A tryptophan that meets two binder helices at once is the landmark of this largely hydrophobic site on a SpoIIAA-like protein from Rhodobacterales. The binder is a 63-residue minibinder with three helices. All structures and binding outcomes here are computed predictions, not measurements.

Target sequence: MSETLIHSVPDLVDVVWRPDLQAVNLVWHSEYDEGTAVRDAVLAALAYANEHDTRNWVADISHSRAALSDADLAWVSGEEFLSAMRQSSIRRFVLVPPLPSTGQDTGWLADWEANTLAAFGEGRSARIVSDKEEIRAFLANAEQGEQE

Starting binder: SRERERERERVARKIVRERVKKYGFDLGDLIFFIFFLFLYIRDLPSETQRSIFKELFSLIRAQ

Computed backbone of the complex, before any changes:
């Protein structure tokens, strides 16, 4: 019921524990930083998830003003970060995309999701989704709740 | 600017190609990579975004 603030960088990101979703929820106000603040926030979220054996990760960029930097793309593409995510408890990824009211062509988002599903086949662990009920259903699916 | 957009597209395609060639993919790695790649390319024109993802999936299928 009560959310926990894990980490916060003003005007950049709030990392929040969402007990209703059993998820670490990264709410991005901007993804751009010239230092390590993006990396620090991602690592703080990951550390919290590992400590609590959390399966669900939500990246919310619906209101984010700027995209990831070159340096941070290089970092997240490297073995250090990817092996940390691989070793983690995270099983389900949700991306909440920019709001349609921004004039974005949302049709390509459906193509993106379909190509991702086709590449992985059944047992998919990631979605791009804005609808709160769909997010909740995806994160609460029976596989997640049946393992005791 | 258009020059910045072209540079970001070049960076994205280079990293896509290098990631596919240098590191093996399993489902977990690919999901994370795809997610963060989108965070980088999202400010590019949507046709460019689609093209980059089509290149990635074409390279994966060629594996």
């Amino acid at each position: 019921m009560s959310e926990t603030l894990i980490h916060s960088v003003p005007d950049l990101v709030d990392v929040v524990w969402r007990p209703d979703l059993q998820a670490v929820n990264l709410v991005w106000h901007s993804e751009y930083d010239e230092g390590t603040a993006v990396r620090d926030a991602v690592l703080a979220a990951l550390a919290y998830a590992n400590e609590h054996d959390t399966r669900n990760w939500v990246a919310d960029i619906s209101h984010s003003r700027a995209a990831l930097s070159d340096a941070d793309l290089a970092w997240v593409s490297g073995e250090e970060f990817l092996s940390a995510m691989r070793q983690s408890s995270i099983r389900r990824f949700v991306l909440v995309p920019p709001l349609p009211s921004t004039g974005q062509d949302t049709g390509w988002l459906a193509d993106w999701e379909a190509n991702t599903l086709a590449a992985f086949g059944e047992g998919r662990s990631a979605r791009i989704v804005s609808d709160k009920e769909e997010i909740r259903a995806f994160l609460a699916n029976a596989e997640q709740g049946e393992q005791e | 600017s258009r020059e910045r957009e072209r540079e970001r597209e070049r960076v994205a395609r280079k990293i896509v190609r290098e990631r596919v060639k240098k590191y093996g993919f399993d489902l977990g790695d690919l999901i994370f990579f795809i997610f963060f790649l989108f965070l980088y390319i999202r400010d590019l024109p949507s046709e460019t975004q689609r093209s980059i993802f089509k290149e990635l999936f074409s390279l994966i299928r060629a594996q």

That tryptophan, target W112, touches binder I34 on helix 2 and F53 on helix 3. Helix 2 supplies most of the starting interface, while helix 1 reaches target L68, D70 and L73. Each mutant is made from the best design so far and compared with it, and every substitution is in the binder.

## Mutant 1: F38→H

If we make F38→H in helix 2, do we lose affinity?

Prediction: Yes, affinity falls sharply. F38 rests against target I61, L95, W108 and L109, whereas histidine keeps only W108. A smaller, more polar ring probably suits this hydrophobic patch poorly. F38 stays.

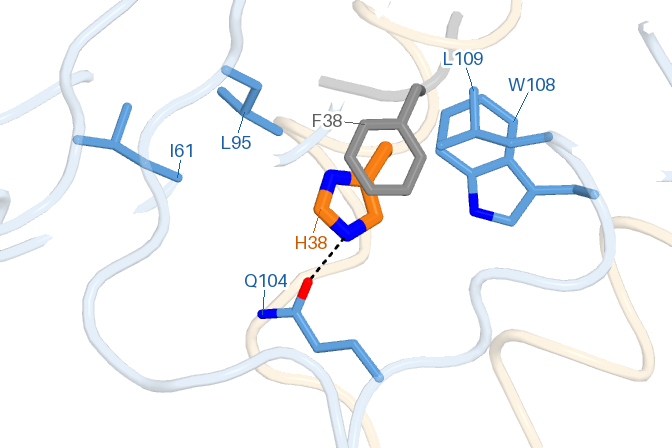
F38→H beside target I61, L95, W108 and L109, with the old side chain gray, the new one orange and target residues blue. Only one of the repeated predictions is pictured each time, with dashes for its possible hydrogen bonds; only those that persist from model to model count as bonds in the text.

## Mutant 2: I34→Q and Y40→W

I34→Q with Y40→W, both in helix 2: good idea or bad idea for binding?

Prediction: Bad idea; binding drops steeply. Glutamine keeps I34's contact with target W112 and hydrogen-bonds to W112 and T116, but loses F120. Tryptophan retains only L73 of Y40's target partners, and binder L39 loses its backbone hydrogen bond to target L68. This mutant cannot apportion the blame, and both substitutions are dropped.

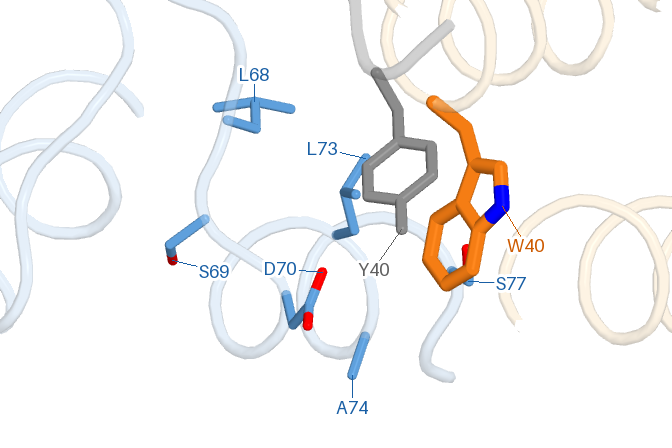
Y40→W near target L68, S69, D70 and L73.

## Mutant 3: F32→D and L39→K

Is the helix 2 pair F32→D and L39→K likely to strengthen binding?

Prediction: No, it probably weakens it greatly. F32 touches target M85 and F93, and L39 touches target E31, I61 and L68. The mutant cannot be placed reliably, so its contacts are unknown. Burying either charge could be costly, and neither is kept.

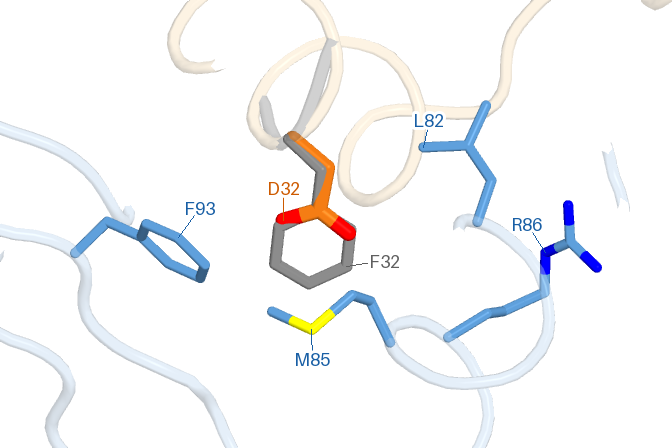
F32→D, laid onto the earlier design's pose, near target L82, M85, R86 and F93.

## Mutant 4: Y40→I

Suppose someone swaps in Y40→I alone. Is that an upgrade for binding?

Prediction: No, a large downgrade. Tyrosine lies along target L68, S69, D70 and L73 and hydrogen-bonds to D70. Isoleucine, like tryptophan, keeps only L73, and binder L39 again loses its backbone bond. Tyrosine's shape and hydroxyl seem to secure this target loop together, and Y40 remains.

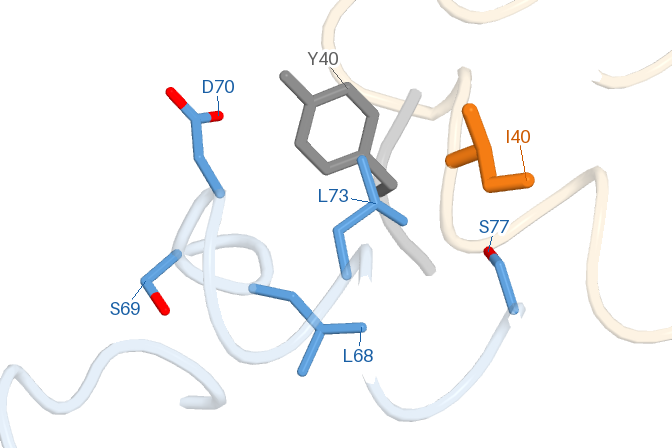
Y40→I beside target L68, S69, D70 and L73.

## Mutant 5: F33→L

What's the binding verdict on F33→L in helix 2?

Prediction: Unfavorable, with weaker binding. Both side chains merely graze target S77, and binder R19 and D29 even gain contacts. The contacts do not explain the loss. F33 is retained.

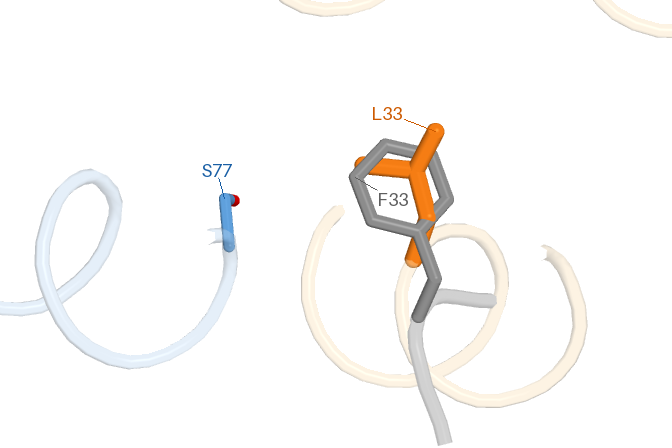
F33→L next to target S77.

## Mutant 6: Y23→F

What's the effect on binding of Y23→F, in the loop after helix 1?

Prediction: Neutral. Tyrosine only brushes target S77 and E79, while phenylalanine settles against target L82. The hydroxyl appears dispensable, but the substitution is not adopted.

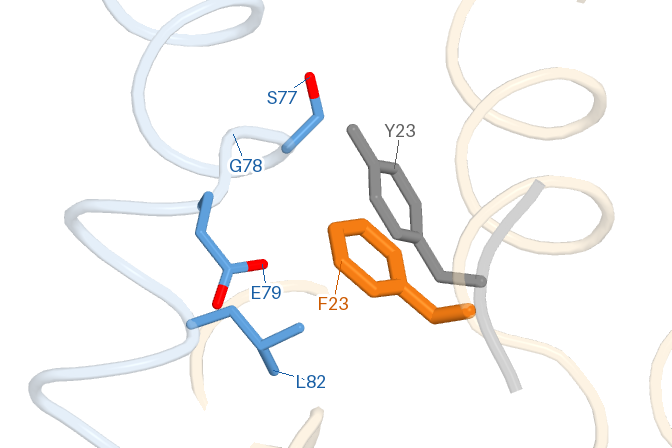
Y23→F near target S77, E79 and L82.

## Mutant 7: R8→T

If we make R8→T in helix 1, do we lose affinity?

Prediction: Yes, affinity falls. Arginine forms a salt bridge with target D70 and a hydrogen bond to the target L68 backbone. Threonine, presumably too short, makes no lasting contact, and binder D43 also leaves target A67. R8 stays.

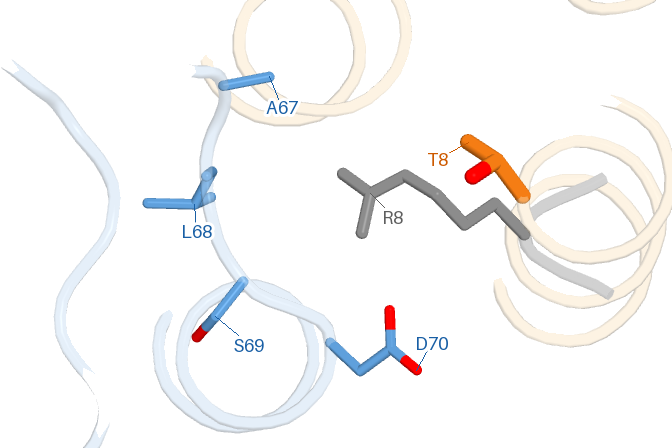
R8→T beside target A67, L68 and D70.

## Mutant 8: R8→Y and F33→Y

R8→Y together with F33→Y: good idea or bad idea for binding?

Prediction: Bad idea; binding drops. Y8 loses both of arginine's polar links, while Y33 sits more closely against target S77. Given the threonine result, losing arginine could be enough, though Y33's share is unknown. Neither is carried forward.

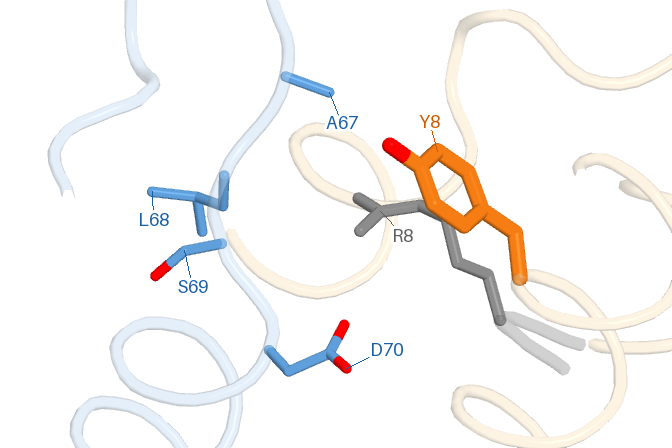
R8→Y near target A67, L68 and D70.

## Mutant 9: F36→T

Is F36→T in helix 2 likely to strengthen binding?

Prediction: No, it probably weakens it. Phenylalanine spans target V76 and F81, but threonine reaches only V76. The missing contact between aromatic rings is a plausible cause. F36 remains.

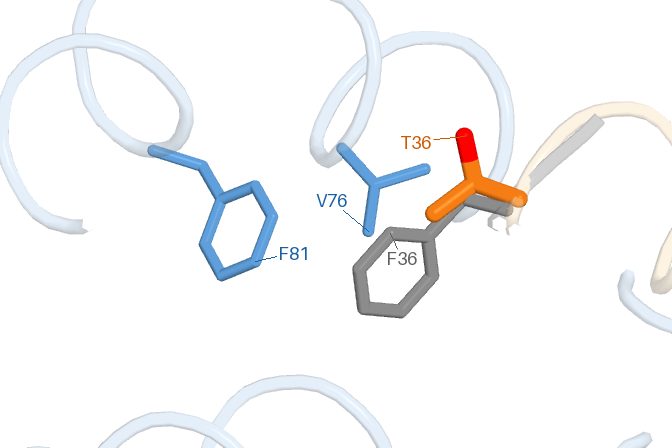
F36→T with target V76 and F81.

## Mutant 10: D29→E

Suppose someone swaps in D29→E, early in helix 2. Is that an upgrade for binding?

Prediction: Yes, an upgrade. Glutamate keeps the salt bridge to target R86 and also lies against L82 and R86. Its extra methylene may improve packing enough to offset approaching the like charge of target E79. Binder F32 also gains target W57 and I90. This becomes the best design so far.

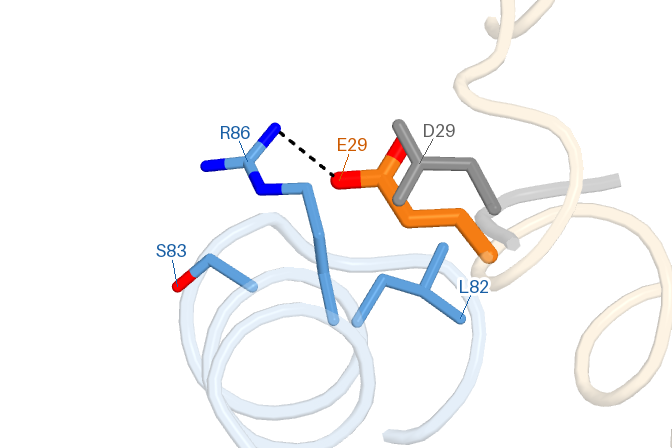
D29→E beside target L82, S83 and R86.

## Mutant 11: F32→V

What's the binding verdict on F32→V?

Prediction: Unfavorable, with much weaker binding. Valine keeps target F93 and adds F81, but gives up W57, M85 and I90. Binder E29 also slips off target L82. In this particular design, the interface seems to adjust poorly to the smaller side chain. F32 stays.

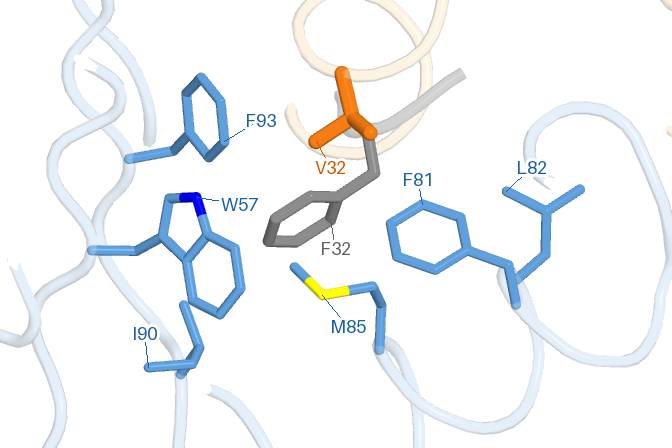
F32→V among target W57, F81, M85, I90 and F93.

## Mutant 12: F38→Y and F53→L

What's the effect on binding of F38→Y with F53→L?

Prediction: Positive. In the best design so far, F38 touches only target I61, and tyrosine restores L95, W108 and L109. On helix 3, leucine meets target W108 and W112 just as F53 does. The contacts hint at position 38, but neither substitution is tested alone. Both are carried forward.

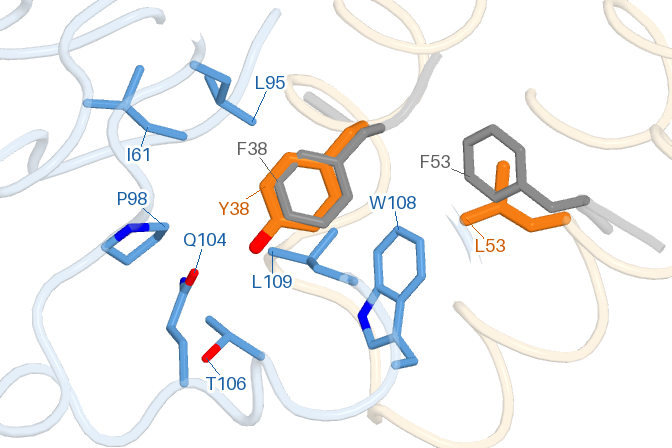
F38→Y and F53→L, with target I61, L95, W108 and L109.

## Mutant 13: Y38→W

If we make Y38→W, do we lose affinity?

Prediction: Yes, a great deal. Tryptophan keeps target I61 and W108 but trades L95 and L109 for P98, and binder F35 loses target W112 and A126. Taken with histidine, this suggests a pocket shaped for a single six-membered ring. Y38 is retained.

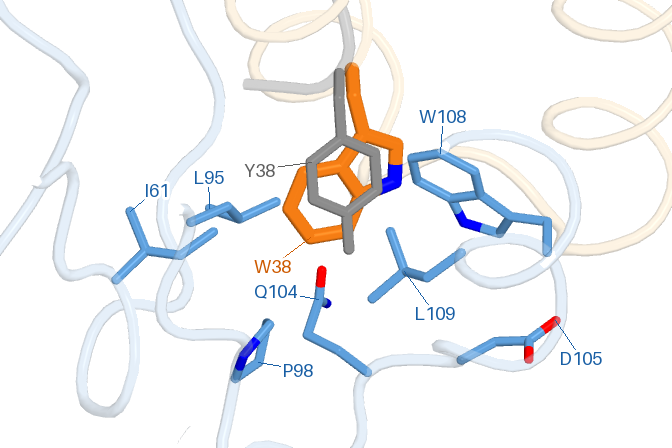
Y38→W among target I61, L95, P98, W108 and L109.

## Mutant 14: R50→K

R50→K in helix 3: good idea or bad idea for binding?

Prediction: Good idea; affinity rises. Lysine still leans on target W108 but lacks arginine's salt bridge to target D111. Other contacts, including binder Q49's hydrogen bond to W108, also vanish, so the contacts leave the gain unexplained. K50 joins the best design so far.

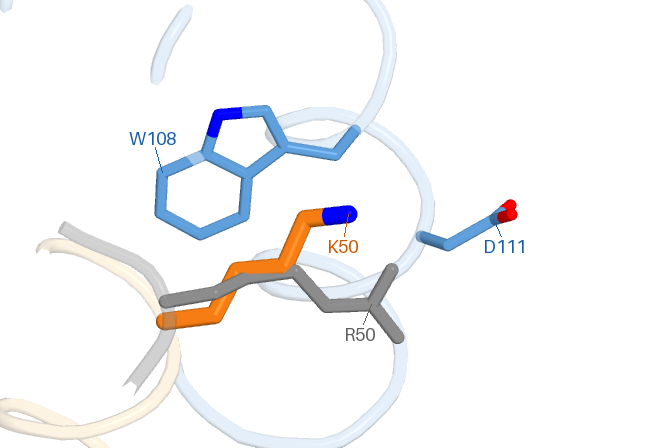
R50→K beside target W108 and D111.

## Mutant 15: F35→Y

Is F35→Y in helix 2 likely to strengthen binding?

Prediction: No, it probably weakens it severely. F35 sits on target strand residues F93, V94, L95 and A126. Tyrosine exchanges V94 for I128, and binder I31 and F36 lose some packing. Burying a hydroxyl on this nonpolar surface is the likely cost. F35 stays.

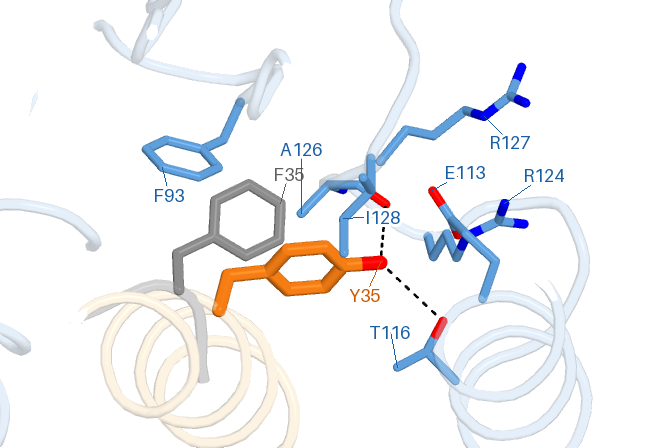
F35→Y near target F93, A126 and I128.

## Mutant 16: L39→R

Suppose someone swaps in L39→R. Is that an upgrade for binding?

Prediction: No, a downgrade. Arginine preserves leucine's contacts, adds packing with target W28 and L68, and forms a salt bridge with target E31. Those gains do not account for the result, though stripping water from the charge may outweigh them. L39 remains.

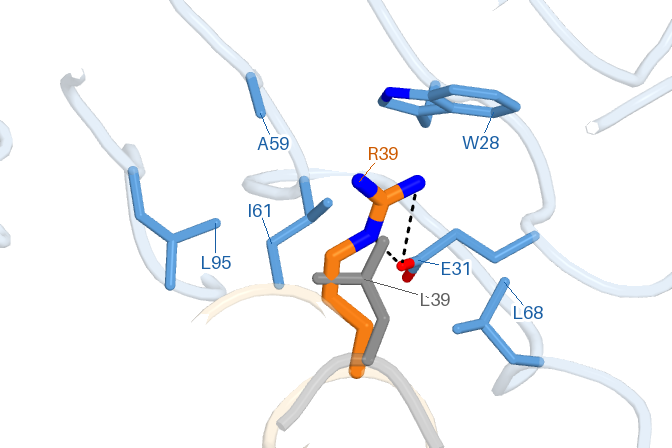
L39→R among target W28, E31, I61 and L68.

## Mutant 17: F32→V

What's the binding verdict on F32→V, now that the binder carries Y38, K50 and L53?

Prediction: Indifferent, with no real change. Valine again loses target W57 and I90, but now touches L82 and M85 as well as F81 and F93, and binder E29 holds its contacts. The cost of shrinking this residue apparently depends on the surrounding design. F32 is kept.

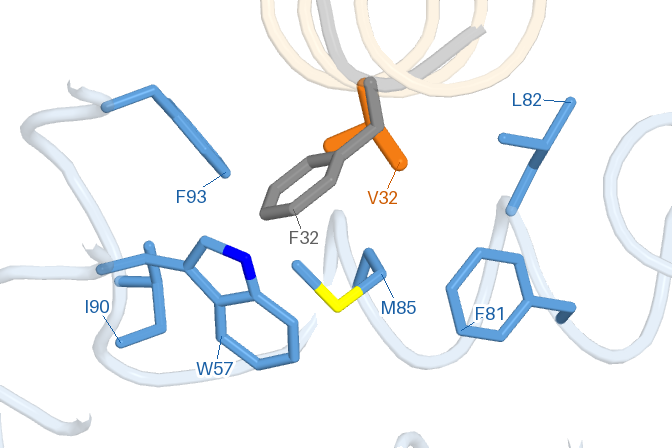
F32→V among target F81, L82, M85 and F93.

## Mutant 18: I15→V

What's the effect on binding of I15→V in helix 1?

Prediction: Neutral. Valine keeps target L73 but no longer reaches A74 or S77. Those contacts may matter little, or gains elsewhere, such as binder V11 against target D70, may compensate. I15 stays.

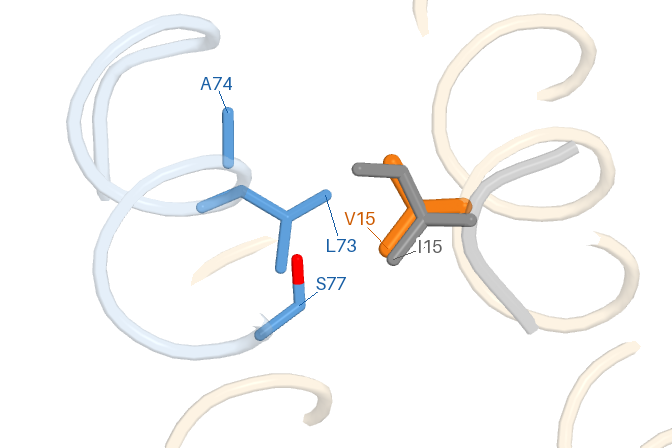
I15→V beside target L73, A74 and S77.

## What this target wants

The best design overall is mutant 14, which carries D29→E, F38→Y, R50→K and F53→L. It is predicted to bind far better than the starting design, with a confidently modelled interface.

Final binder: SRERERERERVARKIVRERVKKYGFDLGELIFFIFFLYLYIRDLPSETQKSILKELFSLIRAQ

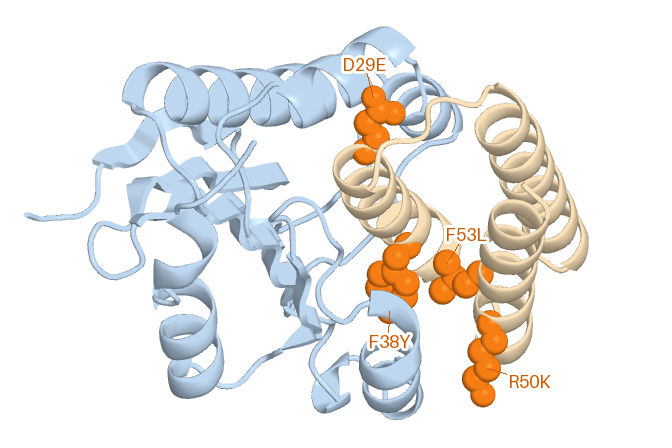
The final complex, with the target pale blue, the binder pale orange and side chains that differ from the start as orange spheres.

The predictions favor a hydrophobic helix 2 with closely fitted rings: F35 on the target's strands, F36 against target V76 and F81, and tyrosine or phenylalanine at binder position 38, beside target I61 and L95. Leucine is preferred to arginine at 39. Phenylalanine is the safer choice at 32, where valine is tolerated in only one of the two settings tried.

Around that core, they favor polar groups with enough reach: binder R8 and Y40 engaging target L68 and D70, and binder E29 pairing with target R86. Lysine is preferred at binder position 50, against target W108, while positions 15 and 23 accept conservative substitutions. The predictions argue against shortening binder R8, F33 or F36, replacing Y40, adding a hydroxyl at 35, placing histidine or tryptophan at 38, and introducing charges into the hydrophobic face.